User: The target is a TipAS antibiotic-recognition domain-containing protein from Bacillaceae: MMENPNFNPVEVIKVQLESVKECIRIQEQLFSRLERIYELLNSQLKVKAEQFINIIEMINMSKDKYFTQEQQENMFKQFGLEERKQYVNEWSKITAKIRVEYEKGKPPENLDVTQLAKRWNEFLDKLSFKDPEISKAAERYYKENPELGEKFGVDKQLSDYIKKAMSHS

The starting minibinder is: DSDVEEAIEILEASKELGGGEEMRILAKMARIIIRSSNMSEEEKEKVLKEIAKAAKFFLIMFFFNYRYIFSN

Computed backbone of the complex, before any changes:
């Protein structure tokens, strides 16, 4: 058995493990300082260091595992302040209107409901970043991590209603 | 920094988005860090940058979650 000095998978993995360990150490040091400050400034919020670190790690792993650096830069560049405000405002307006119809007991095939669902879907289609590979990466993210869809806070009851409405538009 | 201020505004509005507990925690931590007198400005900037990146990524993925749900 011969080993190529320029290709050693054990050493490659070892370097990656050291990088991950250093990232964890830095994040834990940072959170220790924050935890002390938190207790001084806002005792109403009790956040353990582990919980904060886990949130940051989850986001970083998702970002780096599923999106290239170029895709990430493109997403952040094209999703600036004005775009973020537009998406939050449109989401708030449309979901409020759909929730009113849902609470009235209207079926999802109702014309007012289907038109609102169509409007929301058309607005979401603008989230393309002019790169279909970004959308495919996001789809792969949720397909491979279905439990994380719940962590990103989508109202399941309302989203099921909207999904049914779009199948009739 | 304008990116940090924007991220905090989005995170603080997260109740209306139905954002997860994770984003609520990040918003509260950002407010604590901004008001801190016990951290150097360098330490604040480093942590706030990470929180801002997390907030931007969360919001993008929140809307992609809707697209994923509707495609299935």
């Amino acid at each position: 058995m011969m080993e190529n000095p320029n290709f050693n998978p054990v050493e490659v993995i070892k370097v990656q493990l050291e990088s991950v360990k250093e990232c964890i150490r830095i994040q834990e040091q940072l959170f220790s300082r924050l935890e002390r400050i938190y207790e001084l400034l806002n005792s109403q919020l009790k956040v353990k260091a582990e919980q904060f670190i886990n949130i940051i790690e989850m986001i970083n792993m998702s970002k780096d595992k599923y999106f290239t650096q170029e895709q990430q830069e493109n997403m952040f560049k094209q999703f600036g302040l004005e775009e973020r405000k537009q998406y939050v405002n449109e989401w708030s307006k449309i979901t409020a209107k759909i929730r009113v119809e849902y609470e009235k007991g209207k079926p999802p095939e109702n014309l007012d409901v289907t038109q609102l669902a169509k409007r929301w879907n058309e607005f979401l289609d603008k989230l393309s970043f002019k790169d279909p590979e970004i959308s495919k990466a996001a789809e792969r993210y949720y397909k491979e991590n279905p439990e994380l869809g719940e962590k990103f806070g989508v109202d399941k009851q309302l989203s099921d209603y909207i999904k049914k409405a779009m199948s009739h538009s | 920094d304008s990116d940090v201020e924007e991220a905090i505004e989005i995170l603080e509005a997260s109740k209306e988005l139905g954002g997860g507990e994770e984003m609520r925690i990040l918003a509260k931590m950002a407010r604590i860090i901004i008001r801190s007198s016990n951290m150097s400005e360098e330490e604040k900037e480093k942590v706030l940058k990470e929180i801002a990146k997390a907030a931007k990524f969360f919001l993008i993925m929140f809307f992609f979650n809707y697209r994923y749900i509707f495609s299935n």

Where do they meet?

Model: The structures and binding effects here all come from computation, not measurement. The binder's third helix lays aromatic side chains against a largely hydrophobic site that includes target Phe79, Trp91, Trp120 and Phe129. Its second helix covers target Phe52 and Ile55, and its first passes target Arg84.

User: Taking that binder as the reference, what happens with tyrosine in place of its Leu17 and glutamate in place of Ile51?

Model: Predicted affinity decreases. The pose shifts, and Tyr17 loses leucine's contacts with target Val88 and Trp91. Position 51 moves from target Phe52 to Ile56, where a charge probably suits the nonpolar surface poorly.

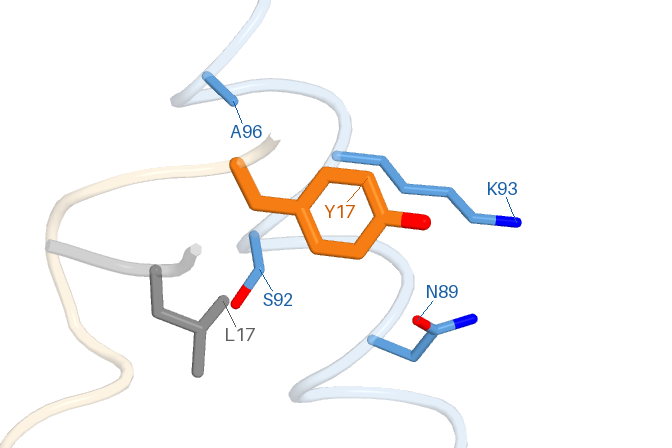
Tyrosine (orange) in place of Leu17 (gray), with target Asn89, Ser92 and Lys93 (blue) and the old binder overlaid on the new pose. Each close-up shows one of several predicted models, with close polar atoms joined by dashes; only those that persist from model to model count as bonds in the text.

User: What about valine in place of Ile25, histidine in place of Phe58 and threonine in place of Ile69?

Model: Predicted affinity holds steady, so the reference stays. In a shifted pose, Val25 finds new partners in target Leu30 and Leu34. His58 leaves target Phe152 while Thr69 reaches it, so the exchanges may balance.

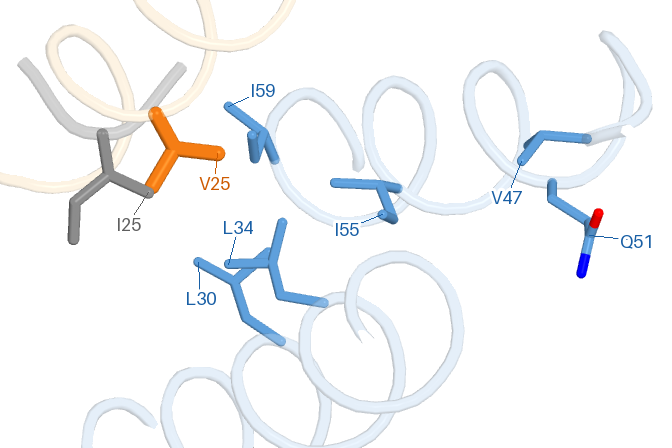
Valine in place of Ile25, with target Leu30, Leu34, Val47 and Ile55.

User: And proline in place of Ile60, lysine in place of Arg67 and leucine in place of Phe70?

Model: There is little change in predicted affinity. Pro60 and Leu70 keep many of the old contacts. Lys67 trades hydrogen bonds to target Leu127 and Ser135 for one to Ser128 and a salt bridge with Asp125, perhaps an even exchange.

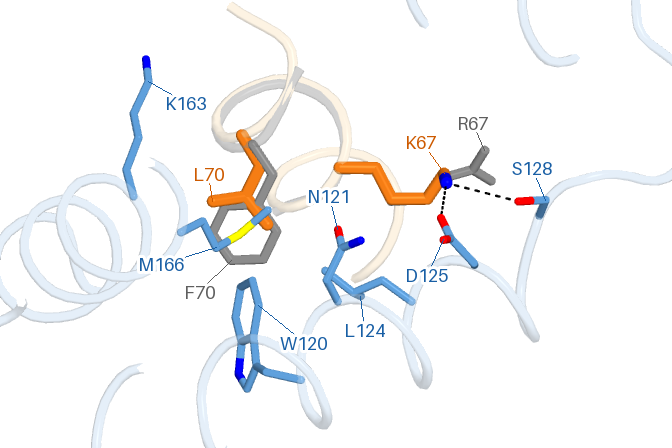
Leucine in place of Phe70 and lysine in place of Arg67, with target Trp120, Asp125 and Ser128.

User: Leucine in place of Met39 and methionine in place of Phe57?

Model: Predicted affinity increases, and this candidate becomes the reference. Met57 keeps target Lys63, Met75 and Phe76 and adds Gln72, while Leu39 leaves target Ile37 and only grazes its new neighbors. Flexible methionine may help the binder settle into its shifted pose, but neither mutation is tested alone.

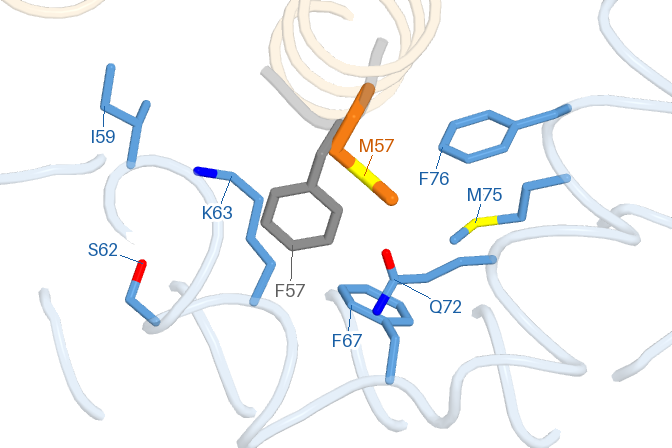
Methionine in place of Phe57, with target Lys63, Gln72, Met75 and Phe76.

User: How about arginine in place of Lys53 and tyrosine in place of Phe64?

Model: Predicted affinity stays level with the new reference. Arg53 keeps the salt bridge to target Glu73 and adds hydrogen bonds. Tyr64 exchanges target Leu127 and Ile134 for Tyr142, with no evident net benefit.

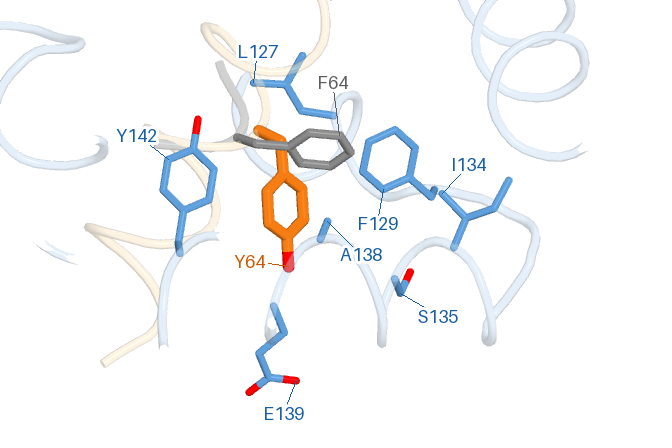
Tyrosine in place of Phe64, with target Phe129, Ala138 and Tyr142.

User: Glutamate in place of Ile33, tryptophan in place of Phe62 and methionine in place of Phe64?

Model: Together they decrease predicted affinity. The pose shifts, and these positions lose target Phe52, Trp91 and Leu127, respectively. Glu33 forms a salt bridge with target Arg36, apparently too little to repay the lost hydrophobic packing.

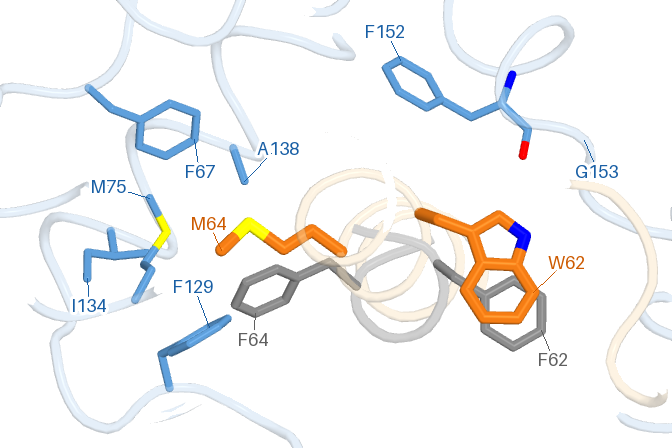
Methionine in place of Phe64 and tryptophan in place of Phe62, with target Phe129, Ile134 and Phe152.

User: What follows from serine in place of Glu43, arginine in place of Glu50 and threonine in place of Phe70?

Model: Predicted affinity decreases. As the binder shifts, positions 43 and 50 let go of target Ala49 and Ile56. Threonine seems too small to replace the ring, losing target Leu124, Ile162, Lys163 and Met166.

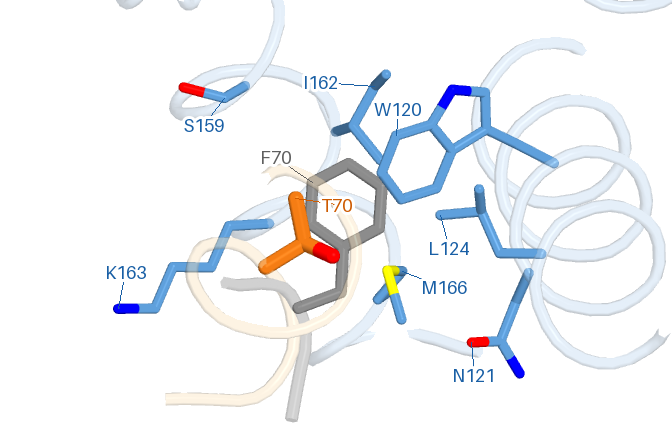
Threonine in place of Phe70, with target Trp120, Ser159 and Met166.

User: Tyrosine in place of Asn65 and lysine in place of Arg67?

Model: This leaves predicted affinity about the same. Tyr65 gains target Phe152 and Val154, possibly offsetting the pair's lost hydrogen bonds to target Glu150 and Ser135.

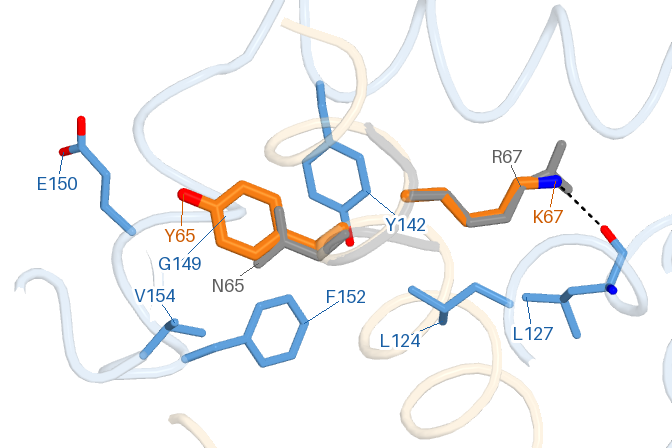
Tyrosine in place of Asn65 and lysine in place of Arg67, with target Leu127, Tyr142 and Phe152.

User: And arginine in place of Tyr68 with histidine in place of Ser71?

Model: The candidate's predicted affinity decreases. Tyr68 lies against target Glu139, Tyr142 and Lys143, whereas arginine retains only Tyr142. Position 71 has no stable contact either way, so the lost ring is the likelier cause.

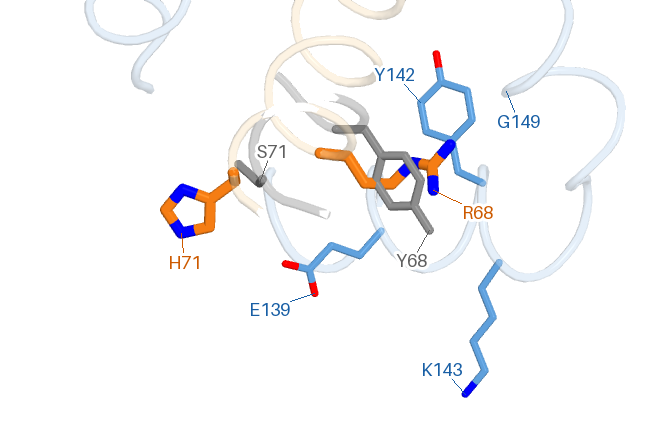
Arginine in place of Tyr68 and histidine in place of Ser71, with target Glu139, Tyr142 and Lys143.

User: Phenylalanine in place of Leu26 and isoleucine in place of Tyr68?

Model: Predicted affinity decreases sharply. Phe26 keeps leucine's partners, Ile68 swaps target Lys143 for Ala138, and binder Lys53 loses its salt bridge to target Glu73. A branched side chain may replace a flat ring poorly, though the contacts hardly explain so large a drop.

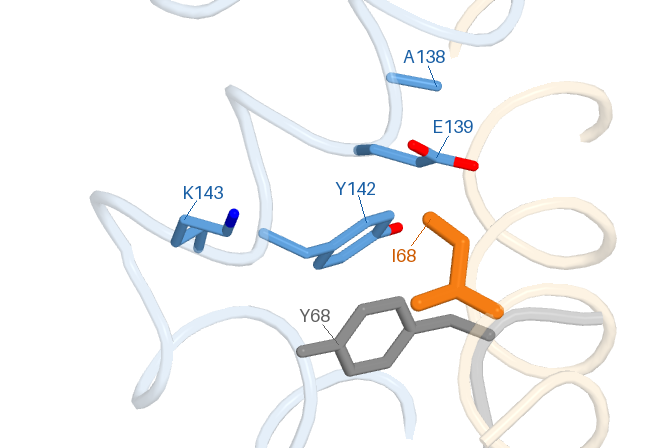
Isoleucine in place of Tyr68, with target Ala138, Glu139, Tyr142 and Lys143.

User: What about isoleucine in place of Leu17, leucine in place of Ala54 and glutamate in place of Ile69?

Model: A large decrease in predicted affinity follows. Position 17 slips from target Trp91 to Ser92, and Glu69 gives up target Phe152 for a backbone hydrogen bond to Lys163. Losing those aromatic partners may outweigh Leu54's added packing against target Ile59 and Asn60.

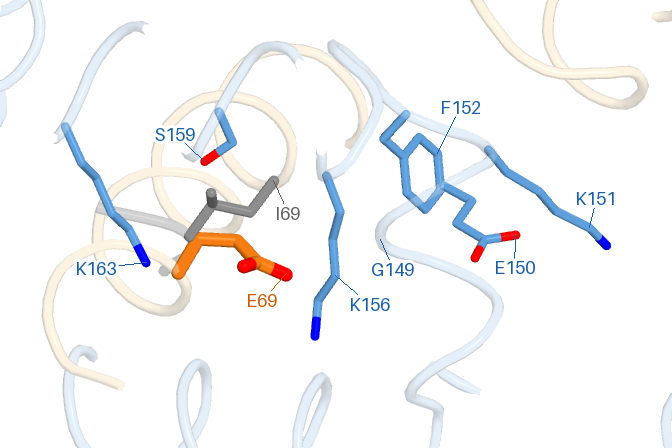
Glutamate in place of Ile69, with target Phe152 and Lys163.

User: Leucine in place of Met29, tyrosine in place of Asn65 and lysine in place of Arg67?

Model: Predicted affinity is essentially unchanged. Leu29 keeps target Phe52 but loses Ile55. Binder positions 65 and 67 again give up hydrogen bonds while tyrosine covers more surface, suggesting those bonds are replaceable.

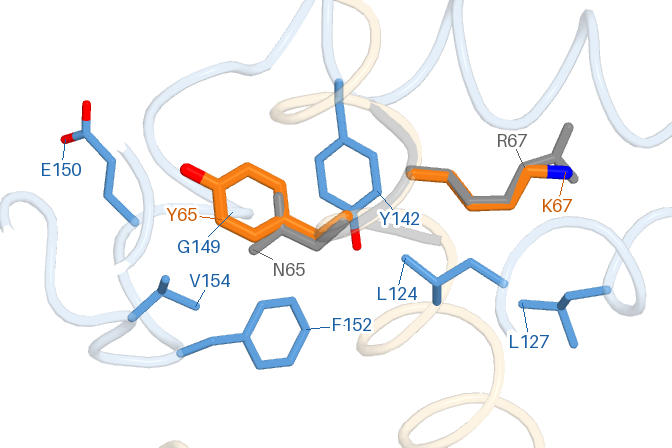
Tyrosine in place of Asn65 and lysine in place of Arg67, with target Leu124, Phe152 and Val154.

User: Arginine in place of Lys56 and valine in place of Leu59?

Model: Here predicted affinity decreases. Arg56 still holds a positive charge near target Arg84, while the shorter Val59 no longer reaches target Phe79, a plausible source of the loss.

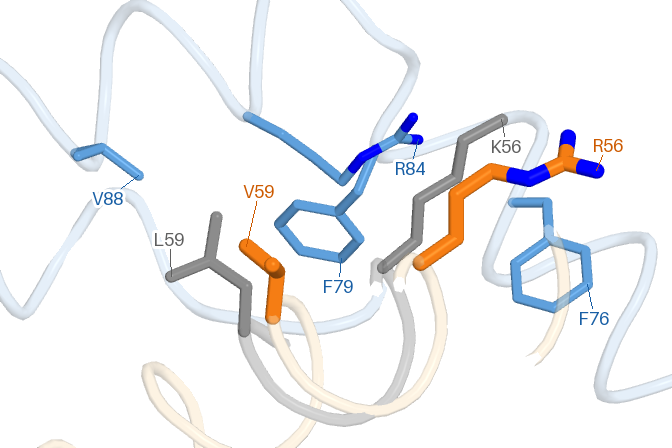
Arginine in place of Lys56 and valine in place of Leu59, with target Phe76, Phe79, Arg84 and Val88.

User: How about isoleucine in place of Glu6, glycine in place of Glu50 and glutamate in place of Asn72?

Model: These mutations decrease predicted affinity. Ile6 cannot keep the salt bridge to target Arg84, and Glu72 has no lasting partner. Gly50 merely brushes target Ile56 and may also loosen its own helix.

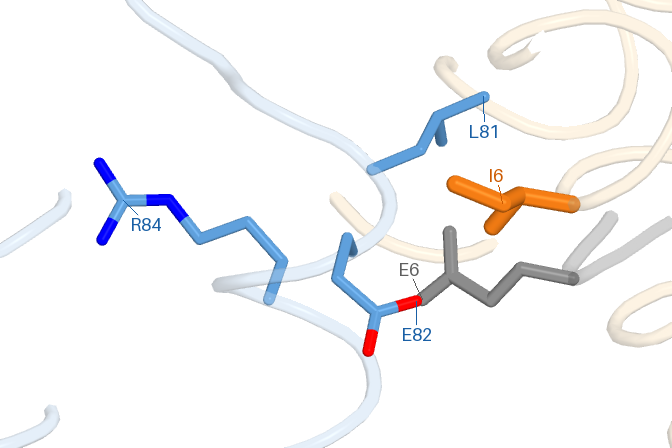
Isoleucine in place of Glu6, with target Leu81, Glu82 and Arg84.

User: Glutamate in place of Ala13, methionine in place of Glu50 and asparagine in place of Phe58?

Model: Predicted affinity increases greatly, making this candidate the reference. Where alanine has no steady partner, Glu13 touches target Val88 and forms a salt bridge with Arg84, which binder Glu9 now pairs with too. Met50 extends from target Ile56 to Ile53, and Asn58 makes only glancing contacts. Matching acid to base and a nonpolar chain to a nonpolar patch probably helps, though the contributions cannot be separated.

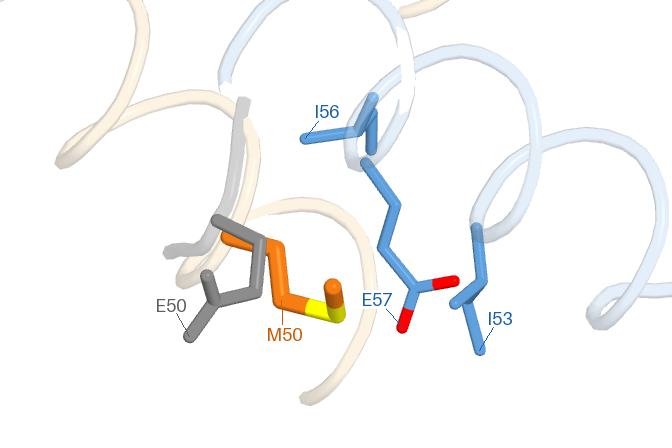
Methionine in place of Glu50, with target Ile53, Ile56 and Glu57.

User: Isoleucine in place of Leu26 and tryptophan in place of Phe64?

Model: Against the new reference, predicted affinity decreases steeply. Ile26 still meets target Ile59, but Trp64 leaves target Leu127 and Ile134 for Glu139 and Tyr142. Tyrosine makes a similar exchange in a neutral candidate, so tryptophan's bulk, the branching of Ile26 or salt bridges lost elsewhere may be responsible.

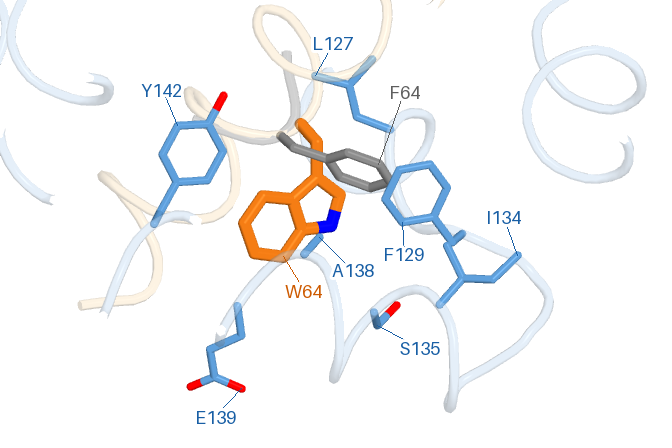
Tryptophan in place of Phe64, with target Leu127, Phe129, Ile134 and Tyr142.

User: Histidine in place of Glu22, arginine in place of Tyr68 and histidine in place of Ser71?

Model: Predicted affinity decreases. His22 loses the salt bridge with target Lys63, Arg68 again keeps only target Tyr142, and His71 just skims target Asp125. Either loss could contribute.

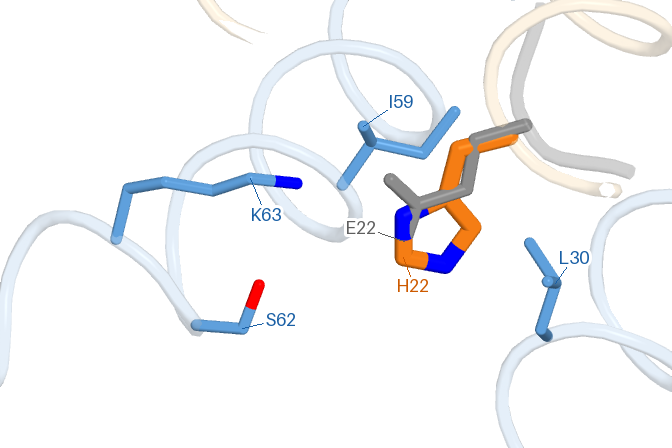
Histidine in place of Glu22, with target Ile59 and Lys63.

User: Which design is best overall, and what does this target want?

Model: The best carries glutamate in place of Ala13, leucine in place of Met39, methionine in place of Glu50, methionine in place of Phe57 and asparagine in place of Phe58: DSDVEEAIEILEESKELGGGEEMRILAKMARIIIRSSNLSEEEKEKVLKMIAKAAKMNLIMFFFNYRYIFSN

Its predicted affinity is far above the starting design's, and its interface is modelled with confidence.

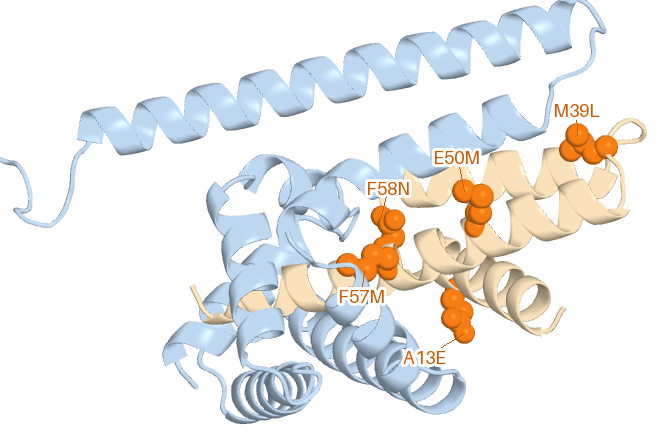
The whole complex, with the target pale blue, the binder pale orange and the mutated side chains as orange spheres.

The predictions favor a hydrophobic third helix: binder Phe62, Phe63 and Tyr66 around target Trp91, Leu59 reaching target Phe79, Phe64 beside target Phe129, Tyr68 along target Glu139 and Lys143, and a sizeable nonpolar residue at 70 against target Trp120. Around that core, they favor binder Leu17, methionines at 50 and 57, and acidic residues facing target Arg84 and Lys63. Binder positions 58, 65 and 67 appear tolerant.

Because the mutations come in groups, what to avoid is an inference. The predictions disfavor charges at binder positions 33, 51 and 69, small side chains at 59 and 70, tryptophan at 64, and loss of the ring at 68.